# Shaping a nanobody against a stress-response A/B barrel protein

An arginine sits in a loop at the centre of this binding site, between the end of a helix and the start of a strand. It offers a partner a positive charge, a long side chain to lie against and a backbone open to hydrogen bonding. It belongs to our target, a stress-response A/B barrel domain-containing protein from Bacillales.

Target sequence: MIQRTVLVKFAETTTEEQLQEVVTRFKALESHLKGIVDLQAGLNFAEKSKEYQVVLMVRFENRAALDAYVENAEHQAVAAYIRENGRVDSIGVDIEI

Starting nanobody (VHH): QWQLVESGGGLVQAGGSLRLSCTASGFTFSDYDMGWYRQTAGNEREWVAFIISSGKTFYADSVKGRFTISRDNAKNTVYLQMNSLKPEDTAVYYCAALPVPSFDDSPYWGQGTPVTVSS

Structure prediction before any mutation:
């Protein structure tokens, strides 16, 4: 299985409502994708890393499921929403579990 | 092999202007969101301005109204026009490229161009 975790930093002008909409849209992806073992998203409340306001987590059955996710149009629409609403940095990690 | 090369930094007096450039190679420029970060000694890099592939722009509150980001996809270049410069704008300025449909969202970084604003 593959676990992907992404921390996303947004511009100061991005509202809490917009941040919550990112979380909502990401969570909705689970119903549109095959090979997703688990999917979670939320707003970061850790004091020392609060500049990365959104955390996105997804676990895939295998590499083929990850590759399909990358190409999936619904996922790409969520990524476009993130970019249009002030993404200025992100940190992504993938681990095999 | 990808590259980001910054230029246009230097010494300028307060109230002056500089134009930074960042030229990209080794990847399809129009597939990337482009931005500028800056770093002062002993501090973390802070974002300054971003321009996404569609042309929409974002600015940090500390530079809004003074700095303008733009891109020229034909020249694979992003620009930062810095006006009304202040001593607190003194930093090393880094060009950043974020992949547009990437699941590895870590940016590519340039080597940096130093800017010094004297009072």
């Amino acid at each position: 299985m593959i676990q992907r975790t992404v921390l996303v930093k947004f511009a100061e002008t991005t509202t809490e409502e917009q941040l919550q909409e990112v979380v909502t849209r990401f969570k909705a992806l689970e119903s549109h994708l095959k090979g997703i073992v688990d999917l979670q998203a939320g707003l970061n409340f850790a004091e020392k890393s609060k500049e990365y306001q959104v955390v996105l987590m997804v676990r895939f059955e295998n590499r083929a499921a990850l590759d399909a996710y990358v190409e999936n149009a619904e996922h790409q629409a969520v990524a476009a929403y993130i970019r249009e609403n002030g993404r200025v940095d992100s940190i992504g990690v993938d681990i095999e579990i | 092999q990808w590259q980001l090369v910054e230029s246009g930094g230097g010494l300028v007096q307060a109230g002056g202007s500089l134009r930074l450039s960042c030229t990209a190679s080794g990847f399809t420029f129009s597939d990337y969101d482009m931005g500028w970060y800056r770093q002062t000694a002993g501090n973390e890099r802070e974002w300054v301005a971003f321009i996404i592939s569609s042309g929409k722009t974002f600015y940090a509150d500390s530079v809004k109204g003074r700095f303008t980001i733009s891109r020229d996809n034909a020249k694979n270049t992003v620009y930062l026009q810095m006006n009304s410069l202040k001593p607190e704008d003194t930093a090393v300025y880094y060009c950043a490229a974020l992949p547009v449909p990437s699941f590895d969202d870590s940016p590519y970084w340039g080597q940096g161009t130093p800017v010094t604003v004297s009072s």

Every structure and every effect on binding described here is predicted by computation, not measured. Residues are numbered sequentially along each chain, without an antibody numbering scheme.

That loop arginine is Arg87. In the starting model, it and the target's helical Arg83 form salt bridges with binder Asp33 in CDR1. CDR2 covers the target's Arg83 to Gly86, framework residues meet its Ala11 and Val88, and CDR3 reaches its Val70, His75 and Ser90. Each step changes the best design so far, the current lead, and is judged against it.

## Step 1: F50I

With F50I in CDR2, predicted affinity increases. Both phenylalanine and isoleucine rest against target Val88, while binder Pro99 gains a backbone hydrogen bond to target Arg87. The smaller side chain may let the surfaces settle together more closely. This variant becomes the current lead.

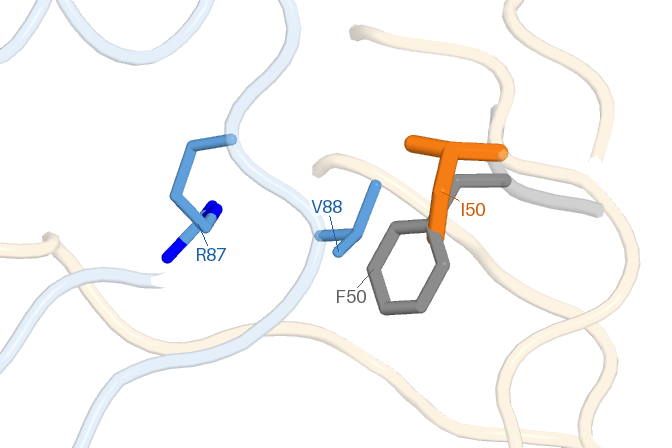
F50I beside target Arg87 and Val88, with the old side chain in gray, the new one in orange and target residues in blue. The close-ups each come from a single predicted structure, whose polar contacts are dashed; a bond that most other predictions lack is treated as absent in the text.

## Step 2: F58N

F58N, also in CDR2, underperforms badly in silico. Phenylalanine lies across target Ala11, Asn85 and Gly86, whereas the asparagine variant yields no reliable model of the complex. A small polar amide probably cannot replace the ring's broad surface, and Phe58 stays.

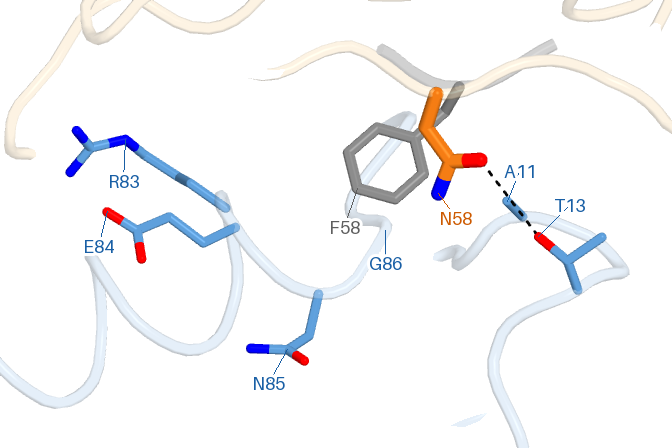
F58N with target Ala11, Thr13 and Arg83 to Gly86.

## Step 3: D33R

Computed binding goes down sharply with D33R in CDR1. Aspartate pairs with target Arg83 and Arg87, and with arginine in its place the binder cannot be positioned with confidence. Repulsion among positive charges is a likely contributor, along with the missing salt bridges.

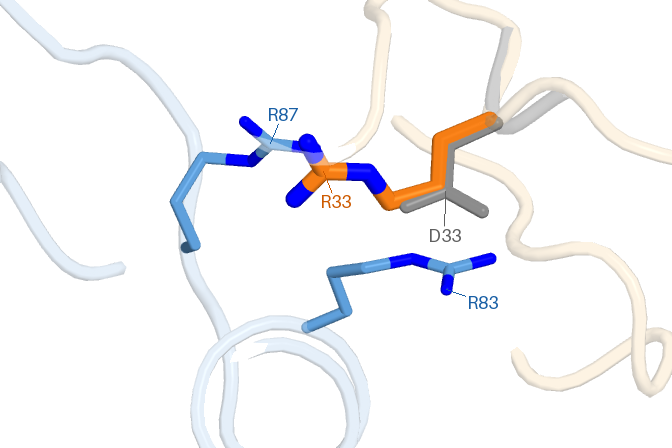
D33R, laid onto the earlier design's pose, near target Arg83 and Arg87.

## Step 4: D33W

The D33W variant scores far below the current lead. Tryptophan has no charge to offer target Arg83 and Arg87, and again no dependable binding arrangement emerges. Aromatic rings can stack against arginine, but here that seems a poor substitute for charge pairing.

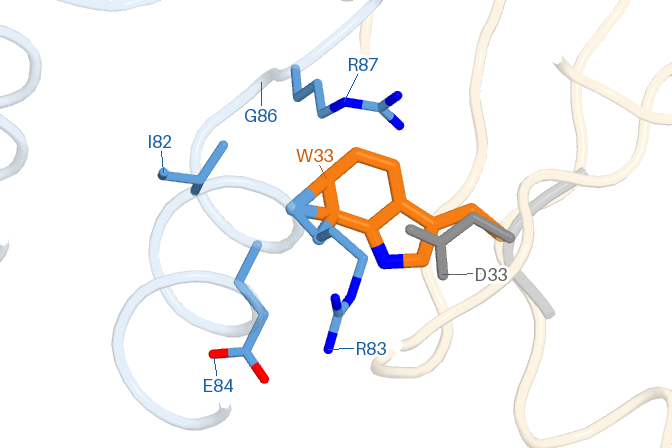
D33W among target Ile82, Arg83, Glu84, Gly86 and Arg87.

## Step 5: F58I

Back in CDR2, F58I is expected to give a weaker binder. Isoleucine keeps the contact with target Gly86 but gives up Ala11 and Asn85. Being hydrophobic is apparently not enough when the side chain is too short to span the patch.

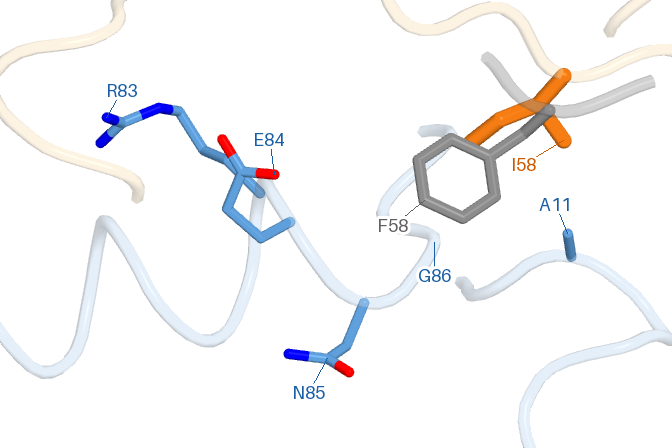
F58I near target Ala11, Asn85 and Gly86.

## Step 6: F58M

Predicted affinity decreases with F58M. Methionine is longer and more flexible than isoleucine, yet of the ring's target partners it too retains only Gly86. Together, the changes at position 58 suggest that the width and flatness of phenylalanine matter.

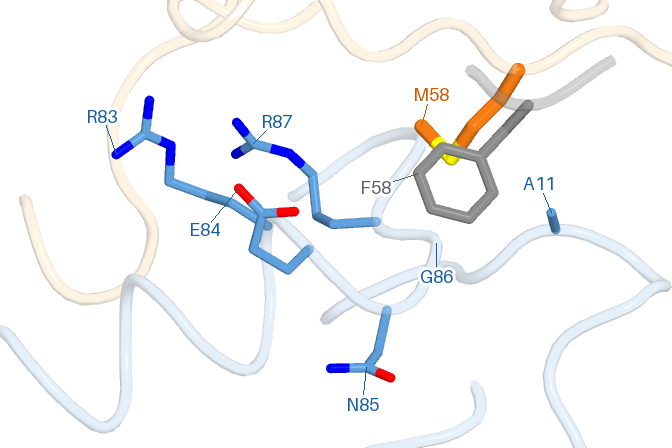
F58M with target Ala11 and the stretch from Arg83 to Arg87.

## Step 7: D33Y

D33Y in CDR1 underperforms the current lead by a wide margin in silico. Tyrosine cannot reproduce the salt bridges to target Arg83 and Arg87, and the binder's placement becomes uncertain. Arginine, tryptophan and tyrosine all add bulk while removing the negative charge, so those effects cannot be separated. Asp33 is retained.

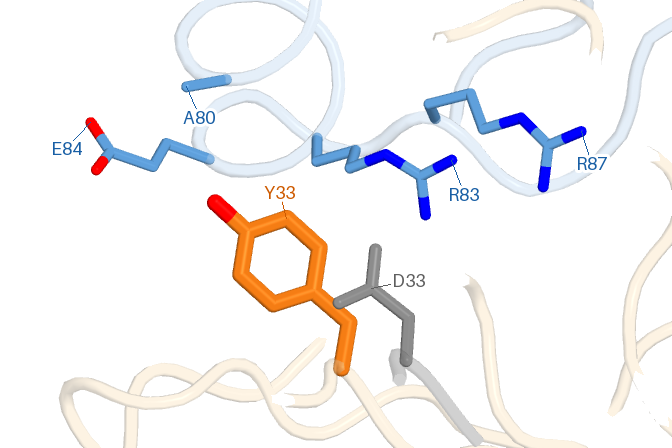
D33Y alongside target Ala80, Arg83, Glu84 and Arg87.

## Step 8: D104T

With D104T in CDR3, computed binding goes up substantially. Aspartate only grazes Arg4 and Gly92 on the target's strands, whereas threonine sits against both and hydrogen-bonds to Arg4.

An acid near an arginine might look ideal, but this aspartate forms no salt bridge. Threonine offers a hydroxyl for bonding and a methyl for packing, and it sheds water more easily, which plausibly suits this surface. Thr104 joins Ile50 in the current lead.

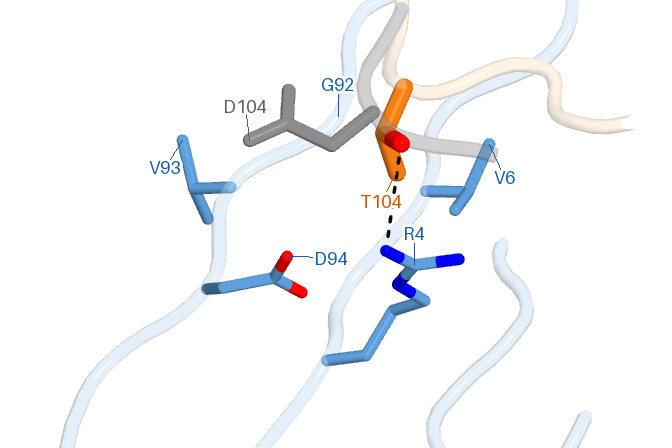
D104T with target Arg4, Val6, Gly92, Val93 and Asp94.

## Step 9: P101V

P101V in CDR3 scores above the current lead. Proline skims target Val70 and His75, and valine stays just as loosely engaged while also brushing Gln76. Binder Ile52 meanwhile loses its contact with target Arg83. These contacts do not explain the gain, though removing proline's backbone constraint may help the loop. Val101 is carried forward.

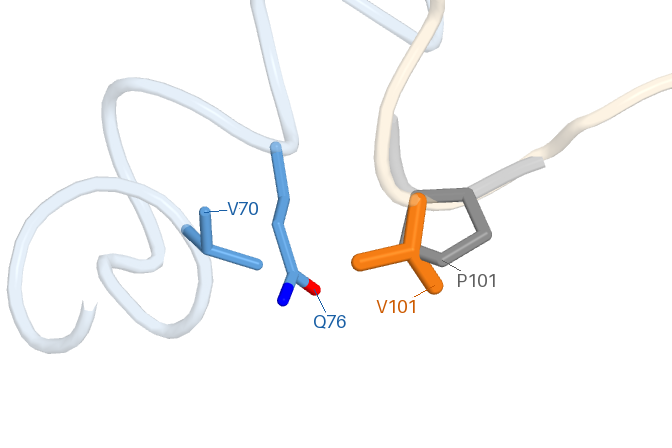
P101V near target Val70 and Gln76.

## Step 10: L98F

The CDR3 change L98F is expected to make a much weaker binder. Leucine fits against target Arg87, while phenylalanine makes only glancing contact with Arg87, Val88 and Asp89. Binder Pro99 loses its backbone hydrogen bond to Arg87, and a bond gained between binder Ser54 and target Glu84 does not compensate. The ring may push CDR3 out of position.

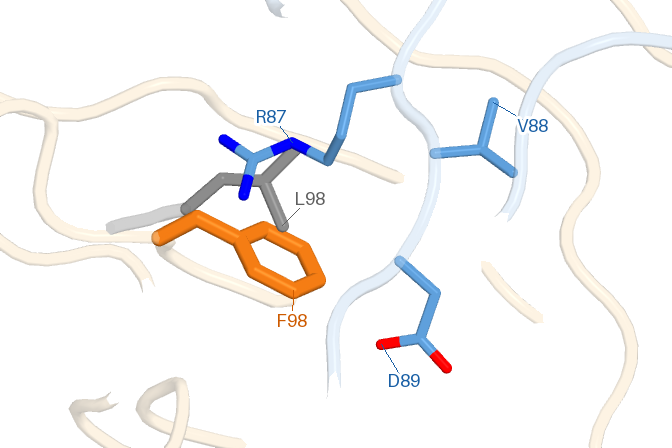
L98F beside target Arg87, Val88 and Asp89.

## Step 11: V100I

V100I in CDR3 leaves predicted affinity essentially unchanged. Either side chain leans on target Arg83, so the extra carbon appears to add nothing useful. The current lead keeps valine.

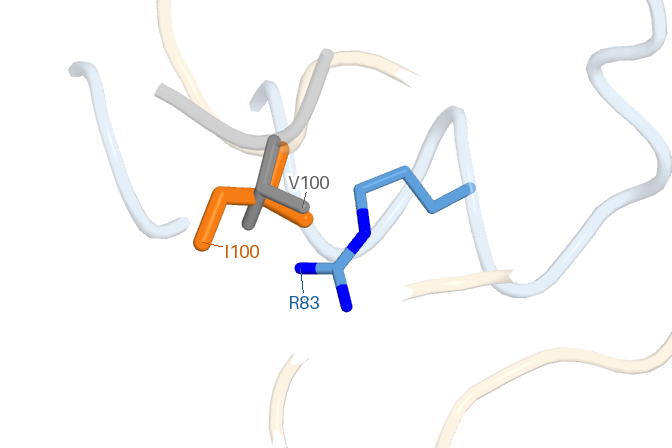
V100I next to target Arg83.

## Step 12: P99L

Computed binding goes down when P99L is introduced into CDR3. Leucine preserves the backbone hydrogen bond to target Arg87, but binder Thr104 loses its hydrogen bond to target Arg4. This proline may hold the loop in a shape that serves residues farther along, and it stays.

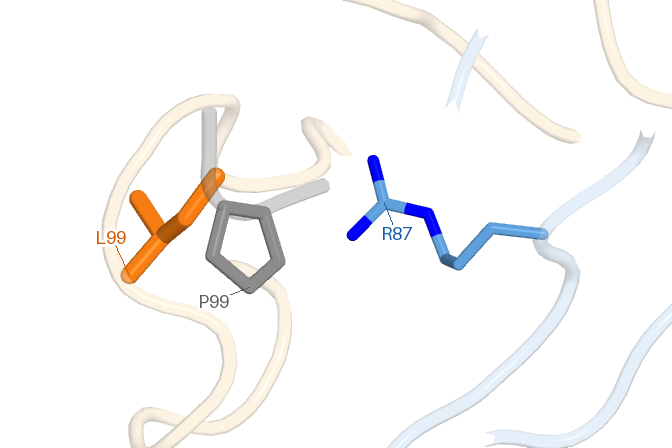
P99L next to target Arg87.

## Step 13: I52E

I52E in CDR2 brings a large decrease in predicted affinity. Isoleucine lies against target Glu84, and the glutamate variant has no convincing modelled complex. Although target Arg83 is nearby, the change probably trades a packing contact for repulsion between acids.

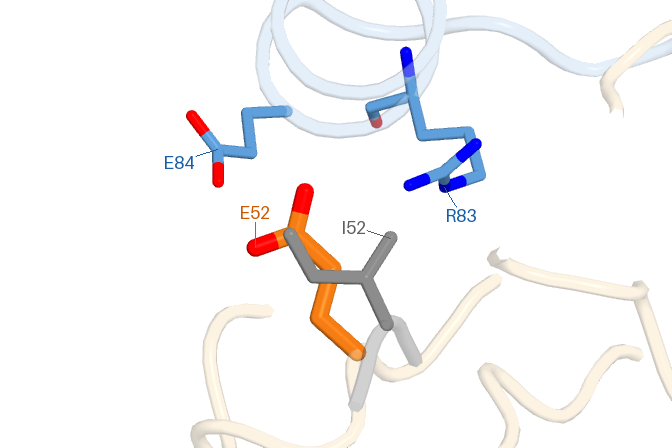
I52E with target Arg83 and Glu84.

## Step 14: S54T

The CDR2 variant S54T scores about level with the current lead. Serine hydrogen-bonds to target Glu84 in the starting model but by now has only faint contact with it, as does threonine. The position seems peripheral, and the change is not adopted.

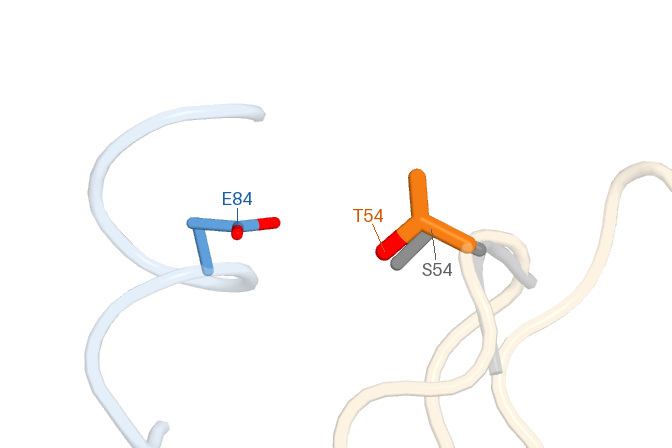
S54T near target Glu84.

## Step 15: F103E

F103E in CDR3 underperforms in silico. Phe103 starts out against target Val70 and His75, but in the current lead it nestles among Ala79, Ile82, Arg83, Arg87 and Ser90, with a backbone hydrogen bond to Ser90.

Glutamate finds different target partners: a salt bridge with Arg4, packing against Val6 and hydrogen bonds to Tyr69 and His75. Binder Ile52 also regains contact with target Arg83. These gains apparently fail to repay the lost ring packing and the cost of drawing a charge out of water.

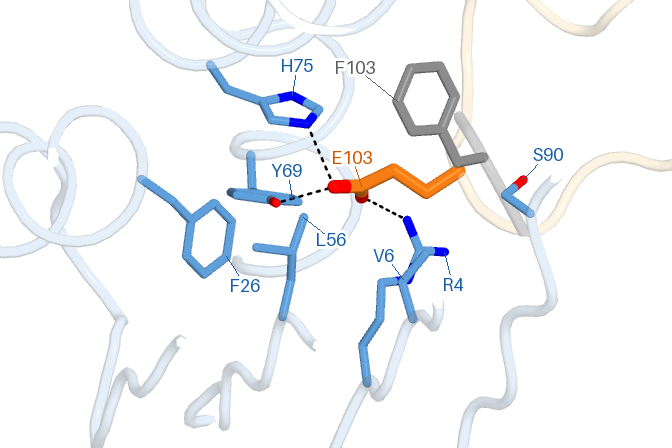
F103E among target Arg4, Val6, Tyr69, His75 and Ser90.

## Step 16: I50F

I50F restores the original CDR2 residue, and computed binding goes down steeply. Both side chains contact target Val88. The variant even gains packing between binder Ile52 and target Arg83, and a hydrogen bond between binder Ser54 and target Glu84, so the contacts do not account for the drop. The direction agrees with step 1, and Ile50 stays.

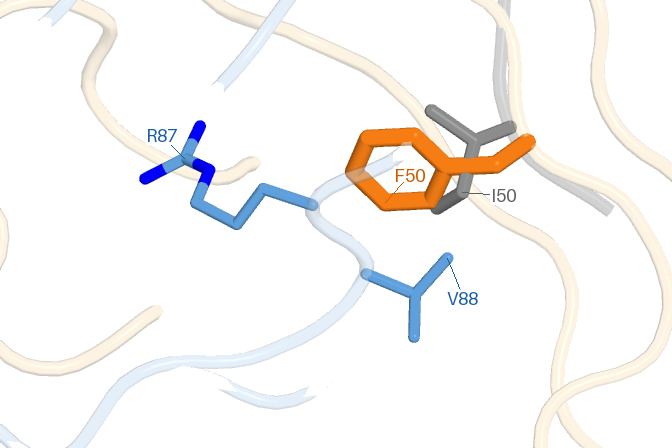
I50F beside target Arg87 and Val88.

## Step 17: L98Y

L98Y in CDR3 scores far below the current lead. Like phenylalanine, tyrosine exchanges leucine's packing against target Arg87 for marginal contact with Arg87, Val88 and Asp89. Again binder Pro99 loses its bond to Arg87 while binder Ser54 gains one to target Glu84. The repeated pattern suggests that an aromatic ring fits poorly here.

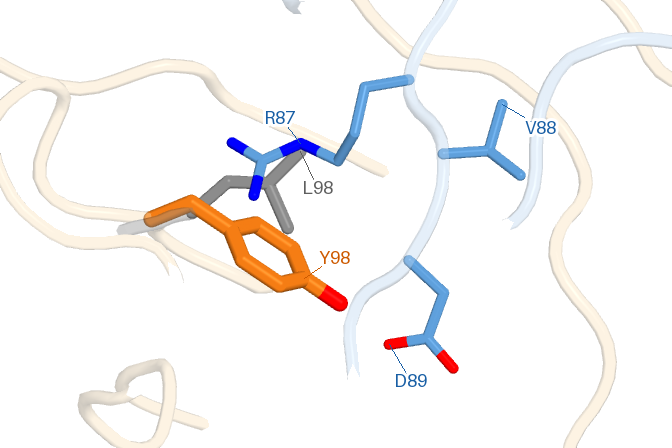
L98Y with target Arg87, Val88 and Asp89.

## Step 18: V101I

With V101I in CDR3, computed binding holds roughly steady. Valine lightly brushes target Val70, His75 and Gln76, while isoleucine reaches far enough to pack against Gln76. The closer contact brings no clear benefit, so valine remains.

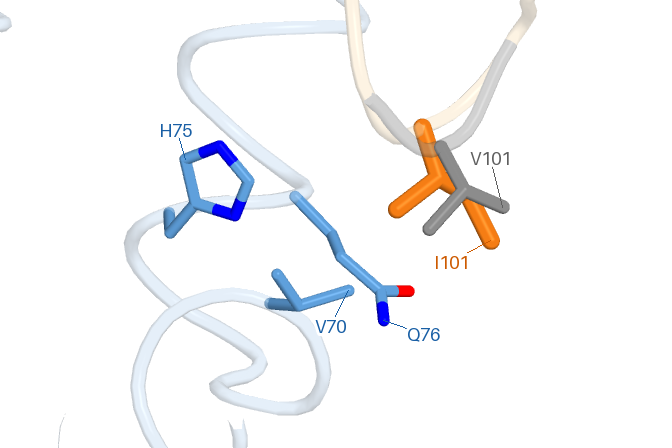
V101I near target Val70, His75 and Gln76.

## Step 19: K56Y

Predicted affinity decreases markedly with K56Y in CDR2. Lysine hydrogen-bonds to the backbone of target Glu84, whereas tyrosine simply rests against that residue. Binder Ile52 recovers its contact with target Arg83 without offsetting the loss. Lysine's flexible, positive side chain probably suits the end of this helix, where backbone carbonyls and an acid lie together.

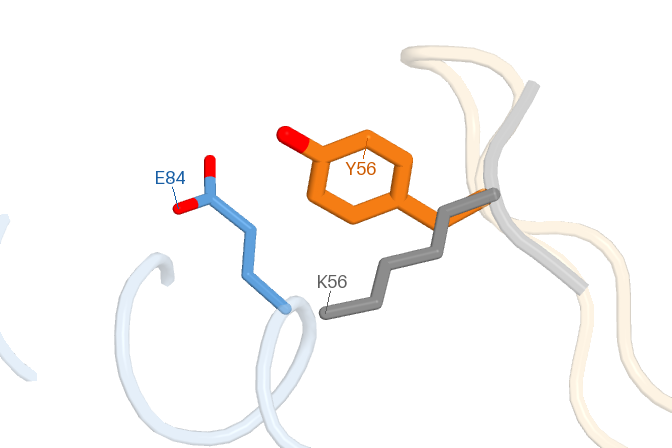
K56Y next to target Glu84.

## The resulting design

The best design overall comes from step 9 and carries F50I, D104T and P101V. It is expected to be a much stronger binder than the starting nanobody, and its interface is modelled with confidence.

Final sequence: QWQLVESGGGLVQAGGSLRLSCTASGFTFSDYDMGWYRQTAGNEREWVAIIISSGKTFYADSVKGRFTISRDNAKNTVYLQMNSLKPEDTAVYYCAALPVVSFTDSPYWGQGTPVTVSS

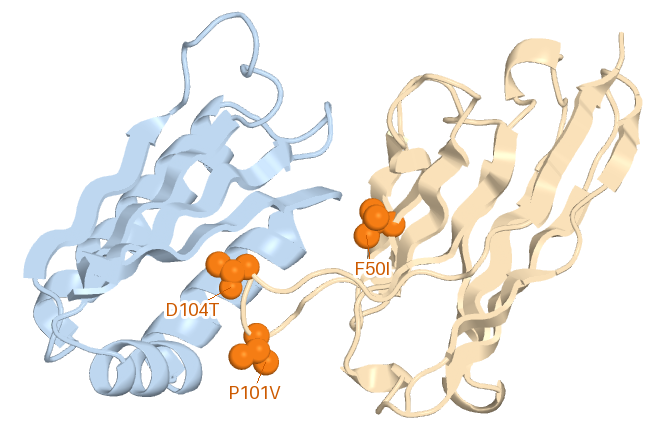
The whole final complex, with the target in pale blue, the binder in pale orange and the side chains that differ from the start as orange spheres.

## What this target wants from a binder

The predictions favor a binder that grips the target from Arg83 to Val88. At binder position 33 they favor a small acid that pairs with Arg83 and Arg87. In CDR2 they prefer isoleucine to phenylalanine at 50, against target Val88, along with a nonpolar residue at 52 and a lysine at 56, both by target Glu84. Position 58 does best with a broad ring spanning target Ala11, Asn85 and Gly86. Framework Tyr37 and Trp47 also engage target Val88, though neither is tested.

In CDR3, the models favor Leu98 and Pro99 at target Arg87, the Phe103 ring between the target's helix and Ser90, and a neutral, hydrogen-bonding threonine at 104 by target Arg4 and Gly92. Valine is preferred to proline at 101. Valine and isoleucine serve about equally at 100 and 101, as do serine and threonine at 54.

The predictions argue against bulky neutral or positive residues at binder position 33, glutamate at 52 or 103, aromatic rings at 50, 56 or 98, and removing the ring at 58 or the proline at 99.